# Side-chain changes in a minibinder against a LytR/CpsA/Psr domain protein

The target is a LytR/CpsA/Psr regulator C-terminal domain-containing protein from Pseudonocardiales.

Target sequence: MAAPAPAPSGGGNGGSAARAGGGGTSVTQVPLRVYNNSTISGLATRAADDFRRAGWPIDEIGNYPHGIIPTTTVYYRPGTDEEAPAKALAERFGMRANPRFEGLQHATPGIIVIVTSDYGR

Starting minibinder sequence: SLSKKERKKAEALLEEAIEQIELYKRGIAEVKEALASGDADKNDVKNFKERVKHRTKTRKAWIAYRKELEALLAQ

In silico complex, binder last:
């Protein structure tokens, strides 16, 4: 029997300066899906509003009921056009940026933000 | 029957399973406490009940995995 899909644990931490590579997607053009994994009512909506005011388009606001996400994290597919925007968002708002974990591998392309009780603190 | 390498790997996975079982126990209690407080609105109550269900299912899977590892290590 294979291990159950674990809750995400540490991958690479936090923002990095991307090297300039020429014409890529602008860091604010990749839409965000924002999901609440906390017990704080309205947290994903509040976070999405913050991101929208900063110029980031919002594709979806919802609930993430699977697993336990210990720290608010921006998830991206590494080596894709999601990576630089995800790291920029994380740096702007003081969040973590990690590659998608197993439970997110089936989601359609795009940046996924899972917010927990540490968002905004 | 287990090699030294296989035993060490199984012991590390067992330690992880124990940690995950405890993490999920606390995470279930947290959501149940939020439900019991009465502060959540109707939409949040539905979402929190779903979260209890999913966390409970995941914890049961970790408990089953722990038992398999314990049986493997007892050989």
């Amino acid at each position: 029997m294979a291990a159950p899909a674990p809750a995400p644990s540490g991958g690479g931490n936090g923002g990095s300066a991307a090297r300039a590579g020429g014409g890529g997607t602008s860091v604010t053009q990749v839409p965000l899906r924002v999901y609440n994994n906390s017990t704080i009512s309205g947290l994903a909506t509040r976070a999405a509003d913050d991101f929208r005011r900063a110029g980031w388009p919002i594709d979806e606001i919802g609930n993430y009921p699977h697993g336990i996400i210990p720290t608010t994290t921006v998830y991206y597919r590494p080596g894709t056009d999601e990576e630089a925007p995800a790291k920029a968002l994380a740096e702007r708002f003081g969040m973590r940026a990690n590659p998608r974990f197993e439970g997110l591998q089936h989601a359609t392309p795009g940046i996924i933000v899972i917010v927990t009780s540490d968002y905004g603190r | 029957s287990l090699s030294k390498k296989e035993r060490k790997k199984a012991e590390a996975l067992l330690e992880e399973a124990i940690e995950q079982i405890e993490l999920y126990k606390r995470g279930i209690a947290e959501v149940k406490e939020a439900l019991a407080s009465g502060d959540a609105d109707k939409n949040d109550v539905k979402n929190f009940k779903e979260r209890v269900k999913h966390r409970t299912k995941t914890r049961k899977a970790w408990i089953a995995y722990r038992k398999e590892l314990e049986a493997l290590l007892a050989q």

All structures and changes in binding described here are predictions, and none has been measured.

## 1. N47Y

The first mutant replaces N47, in the binder's second helix, with a larger, aromatic tyrosine. The starting design, which serves as the initial template, has no reliable placement on the target, so the asparagine's contacts are unknown. The mutation is predicted to be damaging and is dropped. The mutant's placement is also uncertain, leaving no structural explanation.

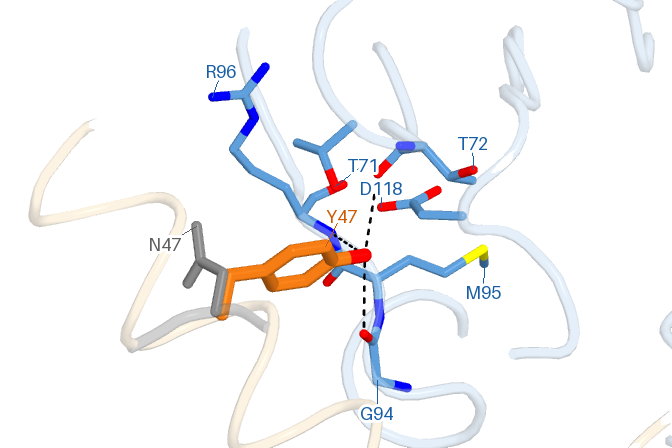
N47Y near target T71, T72, R96 and D118, with the old binder laid onto the new pose; the old side chain is gray, the new one orange and target residues blue. Each close-up shows one of several predicted models, with close polar atoms joined by dashes; some don't hold up in repeat predictions, and the text doesn't count them.

## 2. E16W

In the binder's first helix, E16W exchanges an acidic side chain, whose partners cannot be assigned, for a bulky indole. The prediction is that this is damaging, and the template stays as it is. No dependable binding mode emerges, so contacts cannot show whether the lost charge or the added bulk is responsible.

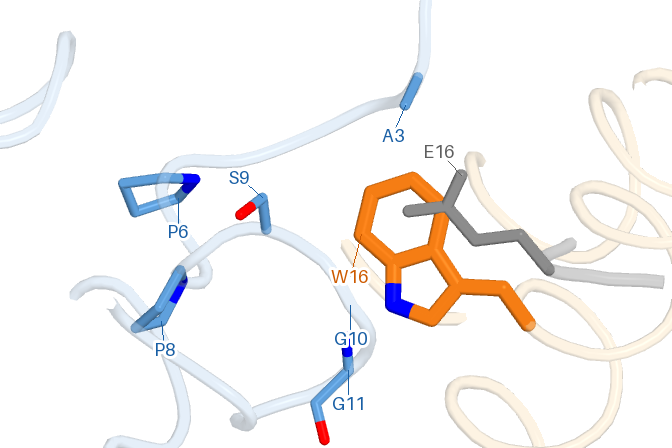
E16W with target A3, P6, P8, S9, G10 and G11.

## 3. E16D

E16D shortens the same binder glutamate, still without assignable contacts, by a methylene group while keeping its charge. It too is predicted to be damaging, and E16 is retained. The complex remains poorly defined. Taken with E16W, the result suggests that negative charge alone is insufficient and that the reach or helix-forming tendency of glutamate may matter.

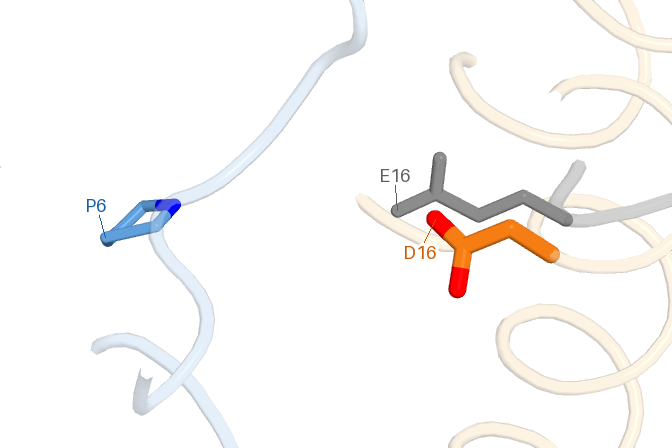
E16D beside target P6.

## 4. E68S

Near the end of the binder's second helix, E68S puts a small, neutral serine in place of a glutamate with no established partner. The mutation is predicted to be tolerated, with essentially no change, and is not adopted. The binder still has no settled position, so little can be inferred about this residue's role at an interface.

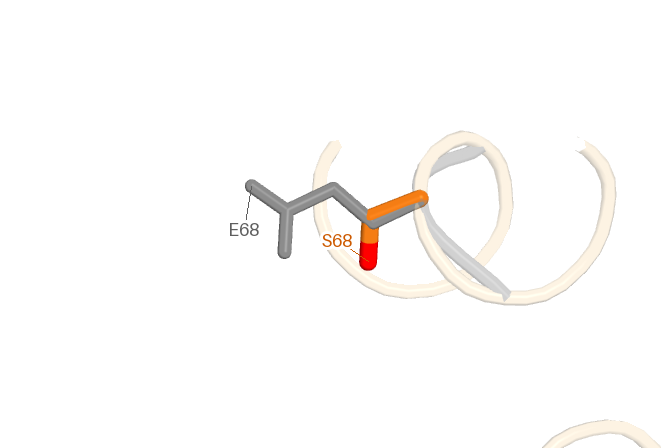
E68S with the old binder laid onto the new pose and no target residue close enough to be drawn.

## 5. R55Q

R55 lies midway along the binder's second helix, and its contacts are likewise undetermined. R55Q removes its positive charge but keeps a flexible, polar side chain. Glutamine is predicted to be tolerated without benefit, and the starting design remains the template. The docking stays uncertain, and the charge appears to be neither an asset nor the main obstacle.

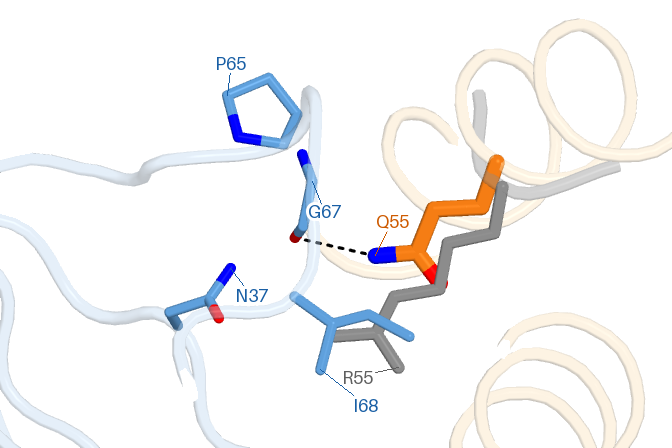
R55Q with target N37, P65, G67 and I68.

## 6. R55W

R55W replaces the same binder arginine, for which no contacts can be trusted, with a rigid, aromatic tryptophan. This mutation is predicted to be advantageous, and the mutant becomes the template.

The binder now takes a defined position on the target. Its W55 lies against target G67 and I68 and hydrogen-bonds to the backbone of P65 and G67. Glycine has no side chain and leaves the loop backbone accessible to a flat ring, while isoleucine offers a hydrophobic surface next to it. Since glutamine brings no gain, the benefit probably comes from the indole itself, with its broad face and NH donor, more than from removal of the charge.

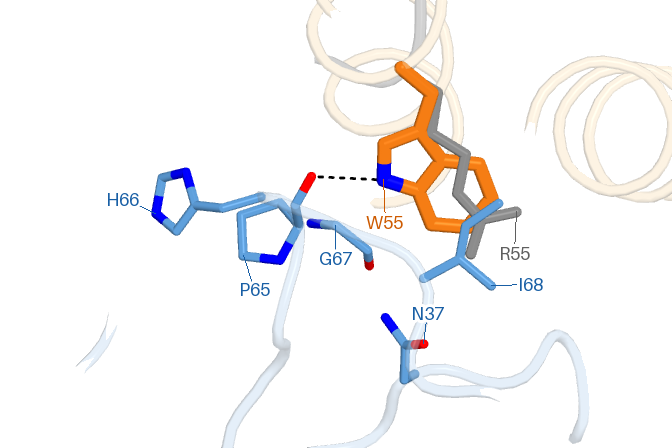
R55W with target N37, P65, H66, G67 and I68.

## 7. W62Y

Farther along the binder's second helix, W62 rests on A3 and P4 in the target's N-terminal segment. W62Y substitutes a smaller aromatic ring bearing a hydroxyl. The exchange is predicted to be advantageous and joins R55W in the template.

Y62 gives up the contact with target A3, stays against P4 and adds a hydrogen bond to the P4 backbone. Elsewhere, binder E16 now touches target S9 and hydrogen-bonds to the backbone of G10. A segment rich in alanine, proline and glycine offers mostly backbone as a polar partner, and tyrosine can engage it while covering a proline ring. The smaller ring may also let the segment settle closer to the first helix, although the local and distant effects cannot be separated.

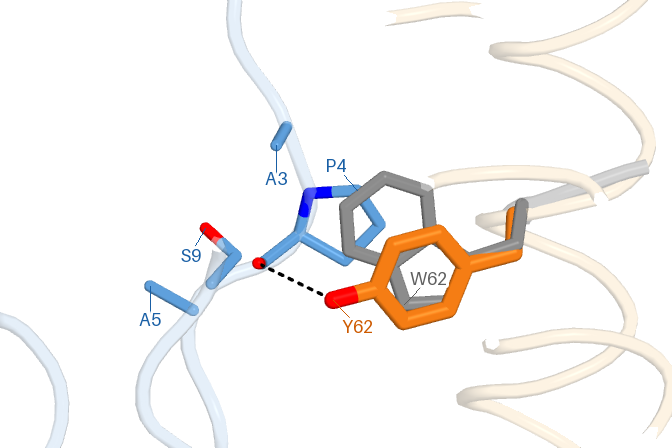
W62Y with target A3, P4, A5 and S9.

## 8. F48Y

F48Y adds a hydroxyl to a ring in the binder's second helix that sits against target T39. It is predicted to be tolerated, leaving the design about level with the template, and is not carried forward. Y48 keeps the packing and forms a hydrogen bond to the T39 backbone. That bond may only repay the cost of taking the hydroxyl out of water, so an added polar contact need not improve a design.

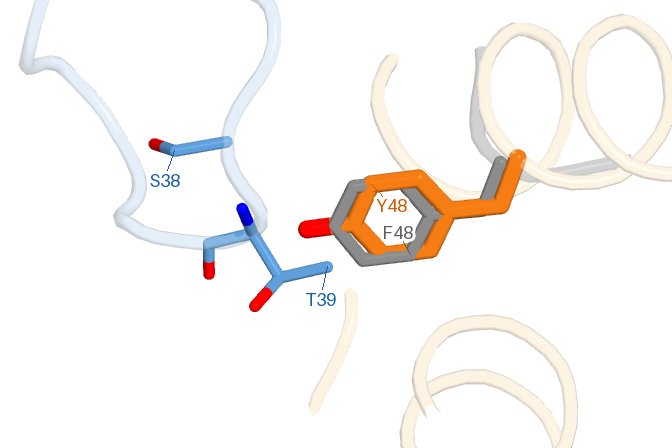
F48Y with target S38 and T39.

## 9. L72D

Close to the binder's C terminus, L72 touches target M1. L72D turns this hydrophobic residue into a short, charged one. With little difference from the template, the mutation is predicted to be tolerated, and leucine stays. D72 has no persistent partner on the target, and binder L69 also loses its contact with M1. These contacts seem to contribute little, perhaps because a residue at the very tip of the target chain is mobile.

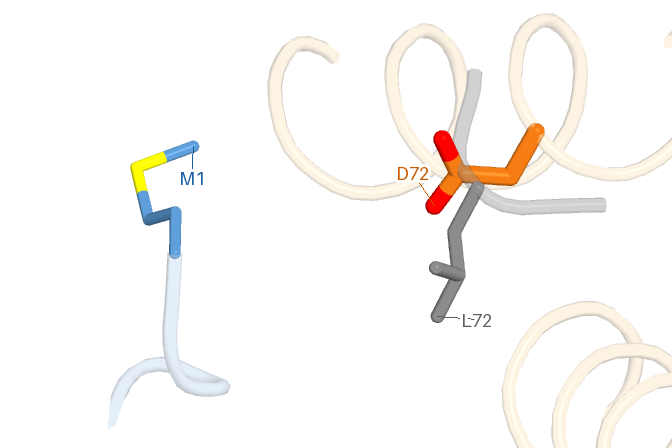
L72D beside target M1.

## 10. L69W

One turn earlier in the binder's second helix, L69 also lies against target M1, and L69W enlarges it considerably. Tryptophan here is predicted to be damaging and is discarded. W69 makes no lasting contact with the target. The contacts alone do not explain the result, because L72D also separates position 69 from M1 at no evident cost. The large ring may simply be difficult to accommodate at this end of the binder.

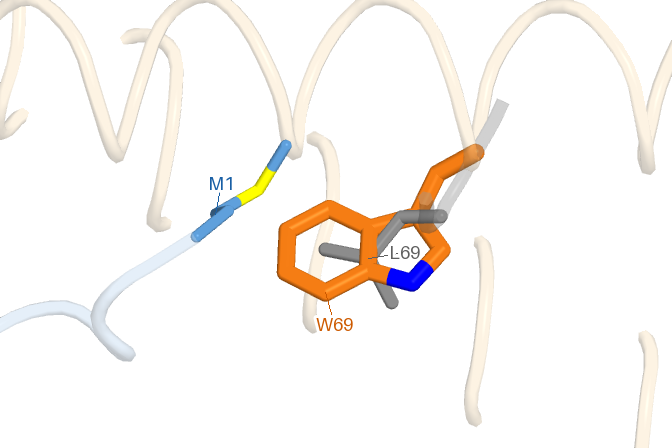
L69W beside target M1.

## 11. Y62R

Binder Y62 covers target P4 and hydrogen-bonds to its backbone. Y62R replaces the ring with a flexible, positively charged chain. The mutation is predicted to be damaging, so the template keeps tyrosine.

R62 only grazes target P6. Binder A61 loses its contact with P4, and binder E16 loses both its packing against S9 and its hydrogen bond to G10. Tryptophan and tyrosine both engage P4 whereas arginine does not, which suggests that an aromatic face helps hold this stretch of the target in place. The stretch also has no acidic side chain to pair with arginine.

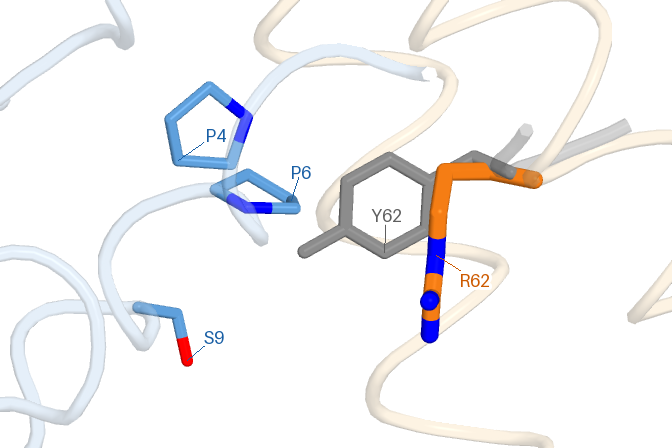
Y62R with target P4, P6 and S9.

## 12. H54V

H54, next to W55 in the binder's second helix, contacts target P65 and H66. H54V swaps its imidazole for a small, branched hydrocarbon. Valine is predicted to be tolerated, with no appreciable change, and the template is unaltered. V54 still touches H66 but no longer reaches P65, and binder W55 loses its hydrogen bond to the G67 backbone. Neither the histidine ring nor that particular bond appears essential.

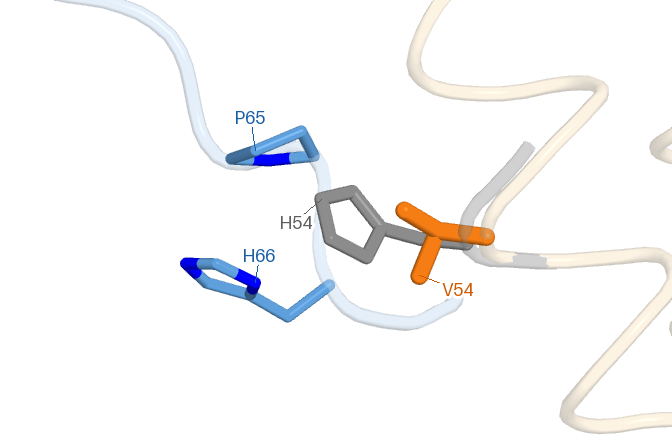
H54V with target P65 and H66.

## 13. Y24R

From the binder's first helix, Y24 lies against target G67 and I68 and hydrogen-bonds to the I68 backbone. Y24R offers a long, charged hydrogen-bond donor in place of the phenol. This is predicted to be severely damaging, and the mutant is rejected.

The binder can no longer be placed reliably, so no contacts can be assigned to R24. In the template, binder Y24 and W55 meet the same target residues from different helices. They probably secure this loop together, and arginine's ability to donate hydrogen bonds seems no substitute for the shape and chemistry of tyrosine.

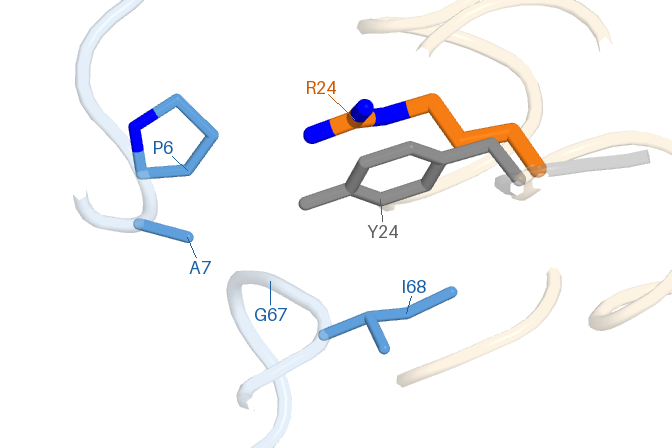
Y24R laid onto the earlier design's pose, with target P6, A7, G67 and I68.

## 14. Y65H

In the binder's second helix, Y65 stretches across target M1, A2, A3 and P4. Y65H makes the ring smaller and more polar. Histidine is predicted to be damaging and is not kept.

H65 retains A3 and P4 but loses M1 and A2. Binder L69 also parts from M1, and binder E16 from S9 and G10. A new hydrogen bond between binder E30 and target T39 does not make up the difference. The broader tyrosine ring probably supports the largely nonpolar N-terminal segment better, with effects that extend along the target chain.

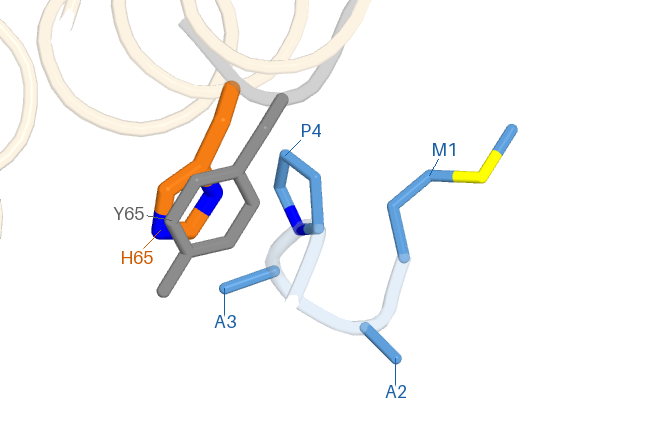
Y65H with target M1, A2, A3 and P4.

## 15. R51M

R51, in the binder's second helix, hydrogen-bonds to target N63 and to the backbone of N36 and S38, and it rests against N37 and P65. R51M replaces it with an uncharged, flexible, hydrophobic side chain. The mutation is predicted to be strongly advantageous and enters the template alongside R55W and W62Y.

M51 makes none of the arginine's hydrogen bonds and instead fits against target S38 and P65. Binder H54 gains a hydrogen bond to target H66, while binder W55 loses its bond to G67. A plausible reading is that burying a charge among neutral partners costs more than the arginine's hydrogen bonds return. Methionine would fill the space without that penalty and may let its neighbors adjust.

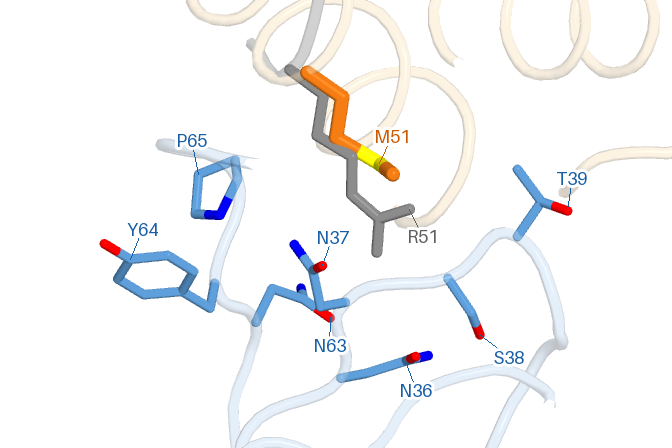
R51M with target N36, N37, S38, N63 and P65.

## 16. Y24M

In the new template, binder Y24 still contacts target G67 and I68 and bonds to the I68 backbone. Y24M preserves hydrophobic character but removes both ring and hydroxyl. The change is predicted to be highly damaging, and tyrosine is retained. As with arginine, the complex loses its defined arrangement. The site therefore seems to need more than a long polar or nonpolar chain, although neither mutant separates the role of the ring from that of the hydroxyl.

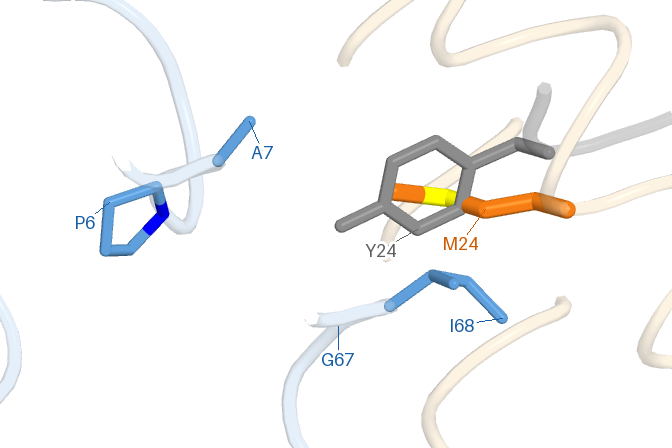
Y24M with target P6, A7, G67 and I68.

## The resulting design and what the target favors

The best design is mutant 15, which carries R51M, R55W and W62Y. It is predicted to be far better than the starting design, and its interface is modelled with confidence.

Final sequence: SLSKKERKKAEALLEEAIEQIELYKRGIAEVKEALASGDADKNDVKNFKEMVKHWTKTRKAYIAYRKELEALLAQ

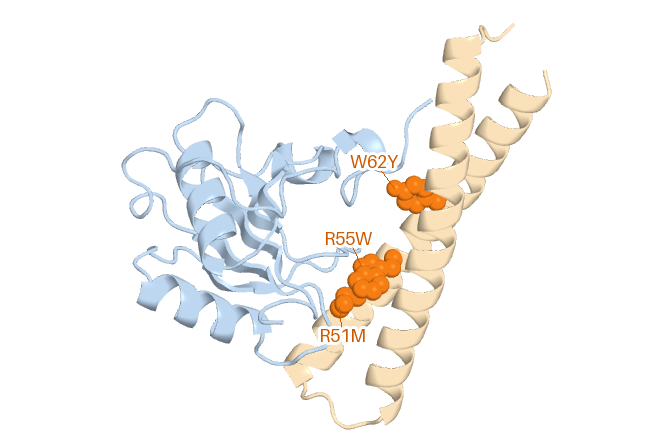
The whole final complex, with the target pale blue, the binder pale orange and the side chains changed by R51M, R55W and W62Y as orange spheres.

The modelled site consists mostly of loops, and the predictions favor uncharged side chains that lie against them, particularly aromatic rings that can also bond to the backbone. At the target loop from P65 to I68, they favor tyrosine at binder position 24 and tryptophan at 55, with a flexible hydrophobic residue, methionine, at 51 between target S38 and P65. Binder position 54 accepts histidine or valine, and position 48, against target T39, accepts phenylalanine or tyrosine.

Along the target's N-terminal segment, the predictions favor tyrosine at binder positions 62 and 65. In the final model Y62 rests on P4, though without its earlier hydrogen bond, and Y65 covers M1 to A3. Binder E16 bonds to the target G10 backbone and is preferred to aspartate or tryptophan, a comparison made only in the starting design. Other contacts, such as binder L23 with target I68 and binder D44 with target S41, remain untested.

The predictions disfavor arginine at binder positions 24, 51 and 62, methionine at 24, histidine at 65 and tryptophan at 69. They also give no reason to pursue hydrogen bonds for their own sake: on this target, a well-fitting neutral side chain can be predicted to bind better than a charged one with an extensive polar network.